# A minibinder along a sheet edge of polyphenol oxidase

The binder covered the edge of a β-sheet and the adjoining loop on a chloroplastic-like polyphenol oxidase from Rosaceae. This surface offered backbone groups for strand pairing, flanked by aromatic, aliphatic and basic side chains.

Target sequence: MSETPPAFGESEAYAAAESTSKKVVELTEFPITMDSVISVTVPRPKKCRTKEEKEEEEEVLAIQGIEFVADELVKFDVHVNDDEDDLSRPDNSEFAGSFVYLPHRRKTVTTSLRLGITDLLDDLGADEDDSIKVTLVPKCVKRPVTIGKLKIEFLK

Starting binder, 93 residues: QEEEEELVRYTLVIWPGEDGGGPPIYIYVDIDDPDEVEEAIERIVEALAEHIPEIDEEDVEDFKTLYEAVERVLERIEEERGSVYFELRREVQ

The predicted pose of the binder on its target:
Amino acid sequence: MSETPPAFGESEAYAAAESTSKKVVELTEFPITMDSVISVTVPRPKKCRTKEEKEEEEEVLAIQGIEFVADELVKFDVHVNDDEDDLSRPDNSEFAGSFVYLPHRRKTVTTSLRLGITDLLDDLGADEDDSIKVTLVPKCVKRPVTIGKLKIEFLK
Amino acid sequence: QEEEEELVRYTLVIWPGEDGGGPPIYIYVDIDDPDEVEEAIERIVEALAEHIPEIDEEDVEDFKTLYEAVERVLERIEEERGSVYFELRREVQ
């Protein structure tokens, strides 16, 4: 619900300090800077693959164009379907992996992360879905981290 | 080995779940000075302890190489959780 909170709200500052803000974005908004928790729906190329197909190719969440200045620790977590819209299954959301880049003297790094999610989607009961929700959770980010692109692909 | 310091990137990927499943933890470490290894080990243990509370920094004290420290961490995970899968890649930059 969009509202105009008090700009300087001295007493409301404590509520903002809880830092639970989450941005729901579209894939077309990428590249995007991850300065808060970001959630995006990502389409799957194919659902309900057979066991043979799953053994031959891994379903991979590809996070590309990860760019940051690497003089500070950069850490973020990736979750799939971690929303709590259905309280009857609050633990179906699952951690998909963690990105940790230890600080070094190099100024700017561009890299990528590929997370195999075939078994995760089966465990979540999401293998029947045309798309999944991907949530990026900054954990220790003192520098802006840009995410260039997200997609799901199959790799042999 | 020699005293010449080349920038080396280590990418450590650990699947700490049962039977080598579960979500991976990707840790990137750039090292160009042997004296940095001990600090890198401490940071790796910190990153892993969030997901693998059985790991203790004391288990990895006094190792001379990152590979030795990683092997000890993996032994600890296997003792507590059974099979574990990992990949350690070393690339000279």
């Amino acid at each position: 619900m969009s509202e105009t909170p008090p700009a300087f709200g001295e007493s409301e500052a404590y509520a903002a300090a809880e830092s639970t803000s989450k941005k729901v974005v579209e894939l077309t908004e990428f590249p995007i800077t991850m300065d808060s928790v970001i959630s995006v729906t990502v389409p799957r190329p194919k659902k309900c693959r057979t066991k043979e197909e799953k053994e031959e190719e891994e379903e991979v969440l590809a996070i590309q164009g990860i760019e940051f200045v690497a003089d500070e620790l950069v850490k973020f977590d990736v979750h799939v379907n971690d929303d709590e819209d259905d309280l009857s299954r609050p633990d179906n959301s699952e951690f998909a992996g963690s990105f940790v880049y230890l600080p070094h003297r190099r100024k700017t790094v561009t890299t990528s992360l590929r997370l195999g999610i075939t078994d995760l989607l089966d465990d979540l009961g999401a293998d029947e879905d045309d798309s999944i929700k991907v949530t990026l959770v900054p954990k220790c980010v003192k520098r802006p981290v840009t995410i260039g692109k997200l997609k799901i692909e199959f790799l042999k | 080995q020699e005293e010449e310091e080349e920038l080396v990137r280590y990418t450590l990927v650990i699947w700490p779940g049962e039977d080598g499943g579960g979500p991976p933890i990707y840790i990137y470490v750039d090292i160009d000075d042997p004296d940095e290894v001990e600090e890198a080990i401490e940071r790796i243990v910190e990153a892993l302890a969030e997901h693998i509370p059985e790991i203790d920094e004391e288990d990895v004290e006094d190792f001379k190489t990152l590979y030795e420290a990683v092997e000890r961490v993996l032994e600890r995970i296997e003792e507590e959780r059974g099979s574990v899968y990992f990949e350690l890649r070393r690339e000279v930059q």

The binder's second strand ran along that edge, with Pro24, Tyr26 and Tyr28 making backbone hydrogen bonds to target Ser98, Val100 and Leu102. Salt bridges joined binder Asp32 to target Arg105 and binder Glu50 to target Lys75. All structures and binding outcomes here were computed, not measured.

## 1. I27M

Binder Ile27, in the pairing strand, rested against target Leu102. Introducing methionine severely impaired predicted binding. The variant could not be placed reliably on the target; perhaps the strand needed the β-branched shape of isoleucine.

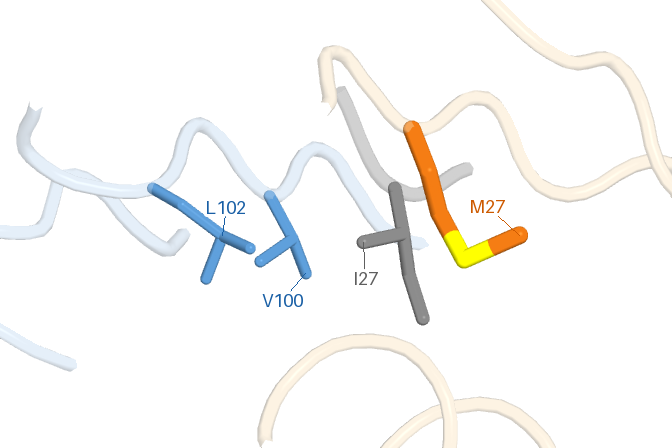
I27M is shown with the old side chain gray, the new one orange, and target Val100 and Leu102 blue. In every panel, a dashed line is a polar contact in that particular model; the discussion ignores those that don't recur across predictions.

## 2. L7N+P23I

In the binder's loops, Leu7 grazed target His104, and Pro23 lay against target Phe95 and Ala96. Relative to the starting design, the pair made a far poorer predicted binder. No trustworthy docking emerged, and the fault could have lain with the lost leucine, the lost proline ring or both.

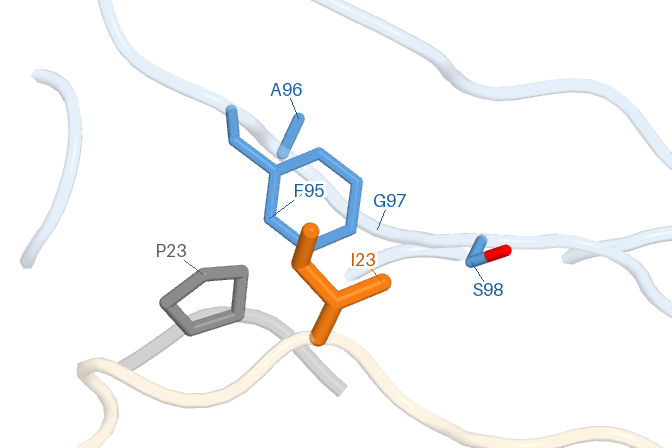
P23I is overlaid on the earlier pose, beside target Phe95, Ala96, Gly97 and Ser98.

## 3. R89Y

Arg89, in the binder's third strand, had no lasting contact with the target. With tyrosine there, predicted binding went up, and R89Y was carried forward. Tyr89 also stayed clear of the target, so the contacts did not explain the gain.

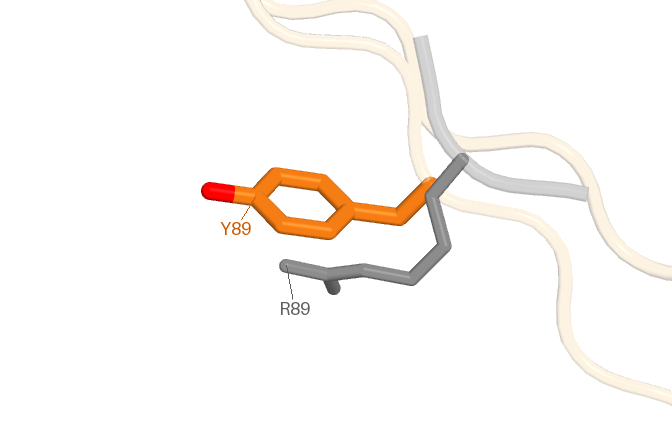
R89Y is shown with no target residue close enough to draw.

## 4. L7A

In the updated design, binder Leu7 leaned on target Lys107. Substituting alanine greatly impaired modelled binding and left the binder's placement uncertain. A methyl group may have been too short to reach the lysine's hydrocarbon stem, a reading compatible with the earlier variant carrying polar asparagine here.

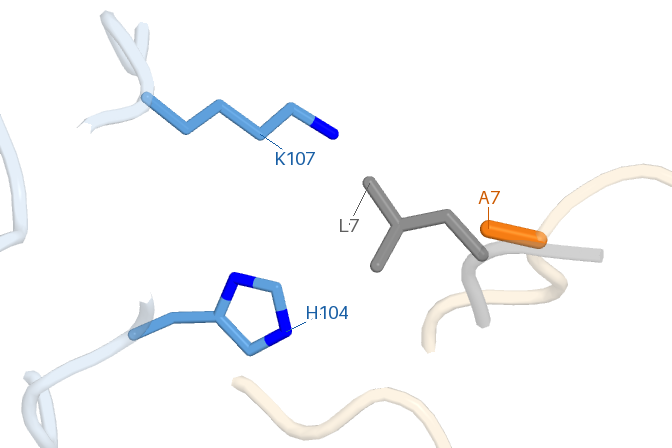
L7A is overlaid on the earlier pose, near target His104 and Lys107.

## 5. K64D

Lys64 sat in a binder loop without a persistent target partner. Reversing its charge made a better predicted binder than the best design so far, and K64D was kept alongside R89Y. Asp64 found no partner either, leaving the improvement without a direct explanation at the interface.

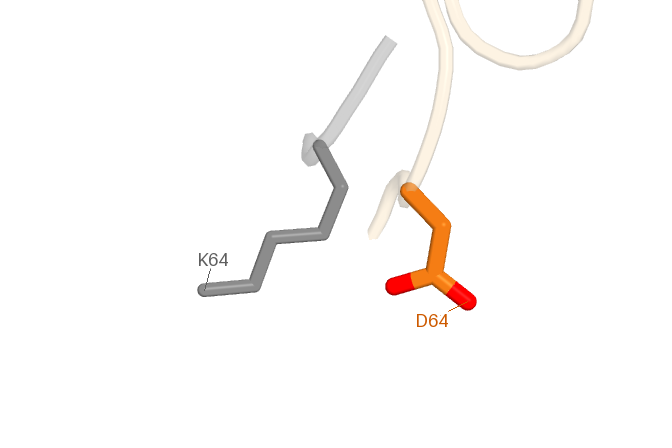
K64D is shown with the old binder laid onto the new pose and no target residue nearby.

## 6. Y26N

Binder Tyr26 paired through its backbone with target Ser98 and Val100, covered Leu113 and Leu115, and hydrogen-bonded to the backbone of Arg114. With asparagine, predicted binding stayed about level, and the edit was not adopted. Asn26 retained only the strand pairing and the Leu113 contact, suggesting that the aromatic ring was dispensable.

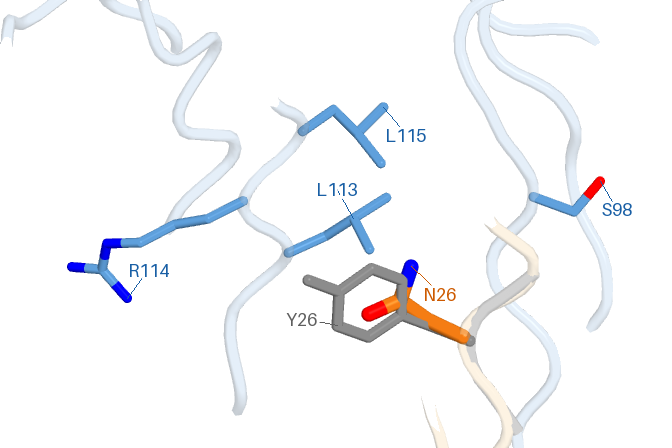
Y26N is shown with target Ser98, Leu113, Arg114 and Leu115.

## 7. Y28W

Further along the strand, binder Tyr28 lay against target Phe99 and Tyr101 and hydrogen-bonded to the backbone of Ser112. Tryptophan sharply impaired computed binding. It preserved the strand pairing and aromatic contacts and touched target Thr111 and Ser112, but the Ser112 hydrogen bond disappeared, and binder Arg9 and Asp30 stopped packing against target Tyr101. The larger indole probably crowded its neighbours.

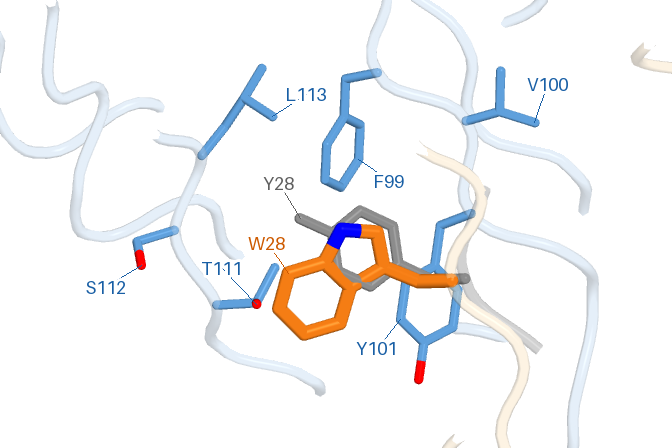
Y28W is shown among target Phe99, Tyr101, Thr111 and Ser112.

## 8. Y26L

Leucine replaced binder Tyr26, whose ring spanned target Leu113 and Leu115. This made a poorer predicted binder than the best design so far. Leu26 held the same backbone bonds and Leu113 contact as asparagine had, so the contacts did not account for the difference. Hydrophobicity alone was apparently no advantage.

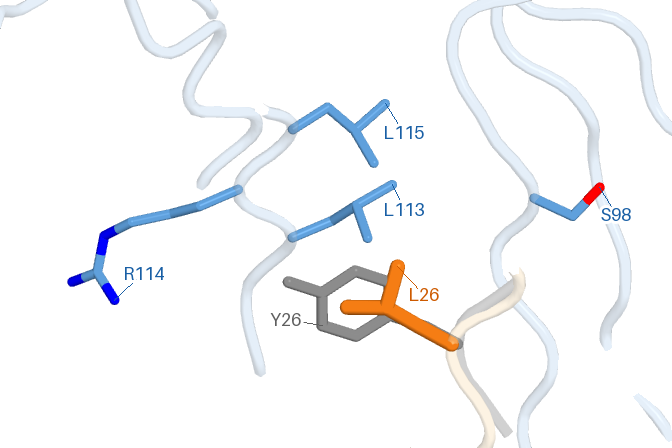
Y26L is shown beside target Ser98, Leu113, Arg114 and Leu115.

## 9. Y26S

Serine removed the ring with which binder Tyr26 reached target Leu113, Arg114 and Leu115. Predicted binding hardly moved, and tyrosine stayed. Ser26 kept just the backbone bonds to target Ser98 and Val100, implying that the main chain did the essential work here.

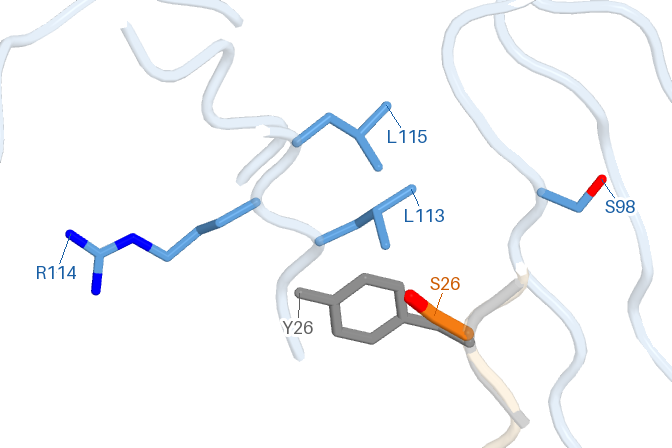
Y26S is shown facing target Ser98, Leu113, Arg114 and Leu115.

## 10. H51K

His51, on the binder's first helix, hydrogen-bonded to target Ser98. Introducing lysine impaired predicted binding. Lys51 kept that bond and added a salt bridge to target Asp77, but binder Arg9 lost both its hydrogen bond and its packing with target Tyr101. That loss may have outweighed the new ion pair.

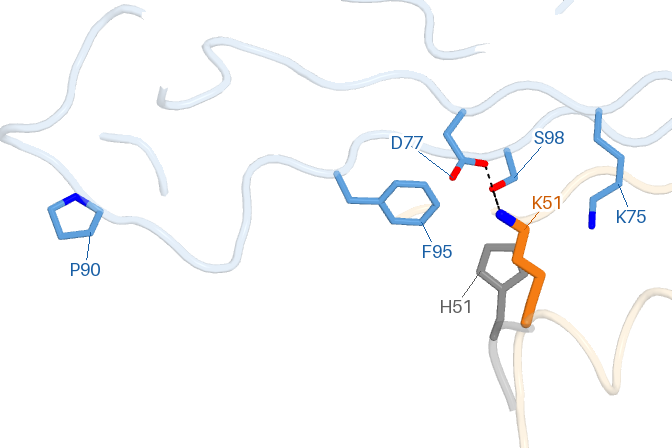
H51K is shown with target Lys75, Asp77, Phe95 and Ser98.

## 11. I25S

Binder Ile25, in the pairing strand, only brushed target Ser98 and Val100. Serine made the design a poorer binder in the model. Ser25 hydrogen-bonded to target Ser98, but binder Arg9 let go of target Tyr101, and binder Arg43 no longer rested on target Pro103. Isoleucine may have braced the strand and thereby positioned distant side chains.

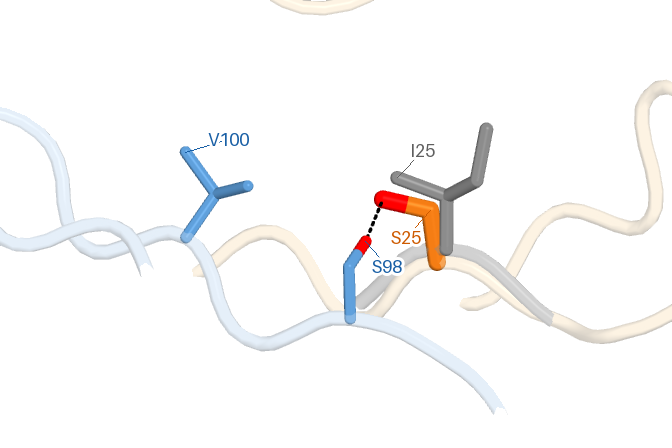
I25S is shown next to target Ser98 and Val100.

## 12. Y26T+D32L

Binder Tyr26 paired with target Ser98 and Val100, while binder Asp32, in the following loop, formed a salt bridge with target Arg105. With both replaced, predicted binding went down. Thr26 paired with target Ala96 and Ser98 instead and touched Leu115, and Leu32 exchanged the salt bridge for packing and a backbone hydrogen bond with target His104. Binder Arg9 gained a bond to target Thr111 but lost its packing against Tyr101. Either the slipped pairing or the missing charge could have been responsible.

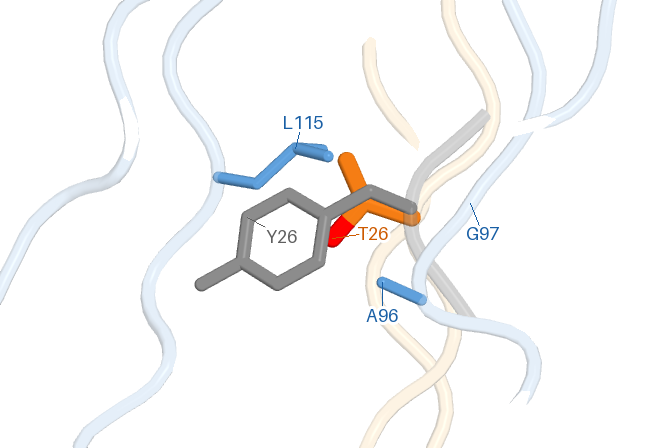
Y26T is shown near target Ala96, Gly97 and Leu115, with the old binder laid onto the new pose.

## 13. Y28F+D32E

Binder Tyr28 sat against target Phe99 and Tyr101 and bonded to the Ser112 backbone; binder Asp32 engaged target Arg105. Together the edits greatly improved predicted binding, and both were carried forward. Phe28 gave up the Ser112 bond but kept the aromatic contacts and strand pairing, and added target Thr111. Glu32 maintained the salt bridge, and binder Arg9 gained a hydrogen bond to the backbone of target Thr110. The ring may have seated better without its hydroxyl, or the longer acid reached more comfortably; neither edit was tested alone.

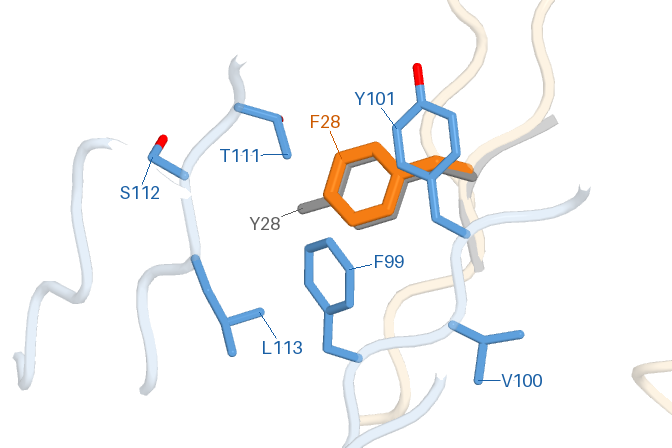
Y28F is shown among target Phe99, Tyr101, Thr111 and Ser112.

## 14. D19N

Asp19 lay in a binder loop with no sustained target contact. Asparagine gave a predicted binder roughly equivalent to the best design so far, and was not retained. Asn19 was equally unengaged, so this charge seemed to matter little.

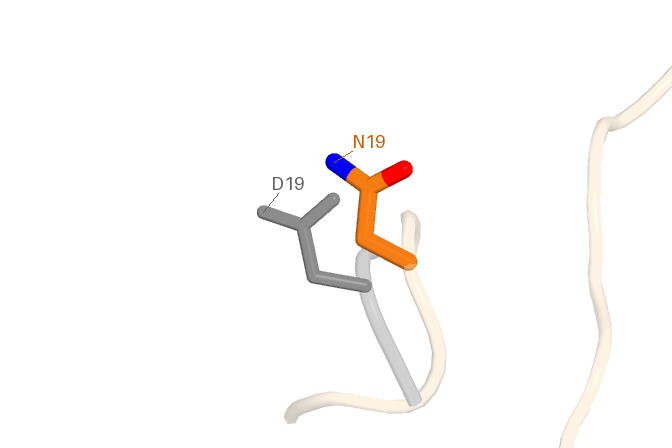
D19N is shown with no target residue in drawing range.

## 15. Y26K+R43V

Binder Tyr26 lay across target Leu113 and Leu115, and Arg43, on the binder's first helix, hydrogen-bonded to the backbone of target Pro103. With both edits, predicted binding fell steeply. The binder shifted, with Lys26 pairing only with target Ser98 and bonding to the Gly116 backbone. Val43 met target Val100 and Leu102, and binder Phe28 reached target Leu113, but binder Leu7 and Arg9 lost target Lys107 and Tyr101, respectively. The new nonpolar contacts apparently could not repay the displacement, which either edit might have caused.

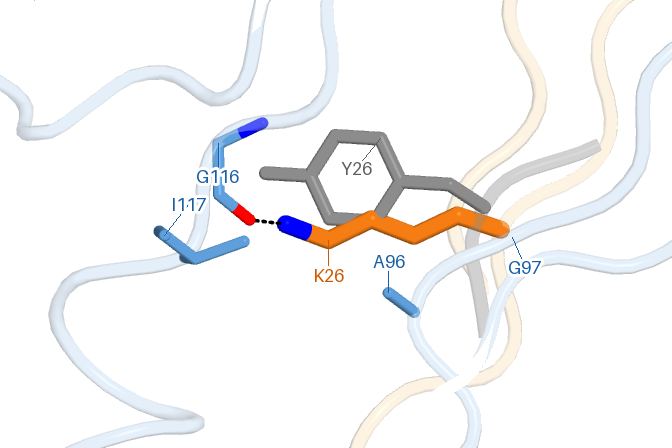
Y26K is shown near target Ala96, Gly97, Gly116 and Ile117, with the old binder laid onto the new pose.

## 16. E36D

Glu36, on the binder's first helix, made a hydrogen bond to target His104 and a salt bridge to Arg105. Aspartate severely impaired modelled binding. Asp36 held neither partner, although binder Arg43 picked up a contact with target Leu102. With the charge unchanged, the likely problem was reach: aspartate is one methylene shorter.

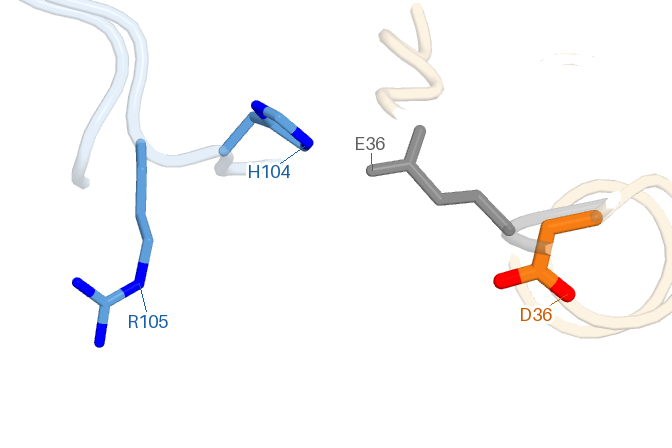
E36D is shown with target His104 and Arg105.

## 17. I31V+E36S

Binder Ile31, in the second strand, had no stable target contact, whereas binder Glu36 held target His104 and Arg105. The pair made a far poorer predicted binder than the best design so far. Neither new residue engaged the target, though binder Glu32 now touched target His104 and binder Ala47 touched target Leu102. Losing the glutamate was the likelier cause, given E36D, but a contribution from I31V could not be excluded.

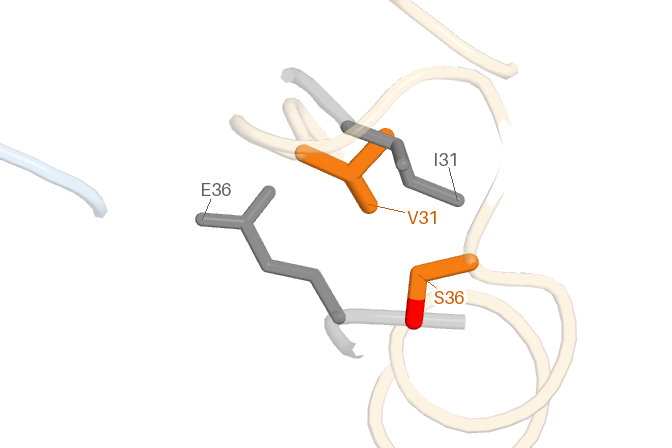
E36S and I31V are shown with the old binder laid onto the new pose and no target residue nearby.

## The final design and what the target wants

The best design overall was variant 13, carrying Y28F+D32E+K64D+R89Y. It was predicted to bind far better than the start, with a confidently modelled interface.

Final sequence: QEEEEELVRYTLVIWPGEDGGGPPIYIFVDIEDPDEVEEAIERIVEALAEHIPEIDEEDVEDFDTLYEAVERVLERIEEERGSVYFELYREVQ

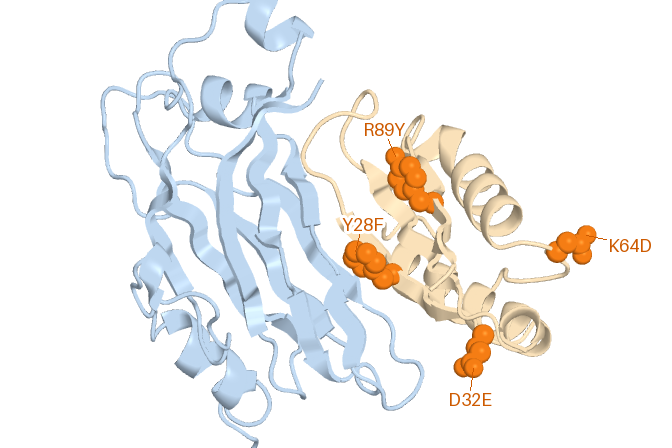
The final complex is shown with the target pale blue, the binder pale orange and the changed side chains as orange spheres.

The predictions favored a binder strand paired in register with target Ser98, Val100 and Leu102, carrying isoleucines at 25 and 27 and phenylalanine at 28 against target Phe99 and Tyr101. Binder position 26 accepted tyrosine, asparagine or serine. At target His104 and Arg105, the models favored long acidic side chains: binder Glu36, and Glu32, whose benefit was seen only together with Phe28. They also favored keeping binder Leu7 against target Lys107, His51 on target Ser98, and Arg9 on target Tyr101, a contact eroded in several poorer variants. Binder Asp64 and Tyr89 helped for reasons the interface did not reveal.

The predictions argued against tryptophan at binder position 28, methionine at 27, leucine at 26, shorter side chains at 7, 25 or 36, and new polar contacts gained at the expense of existing ones.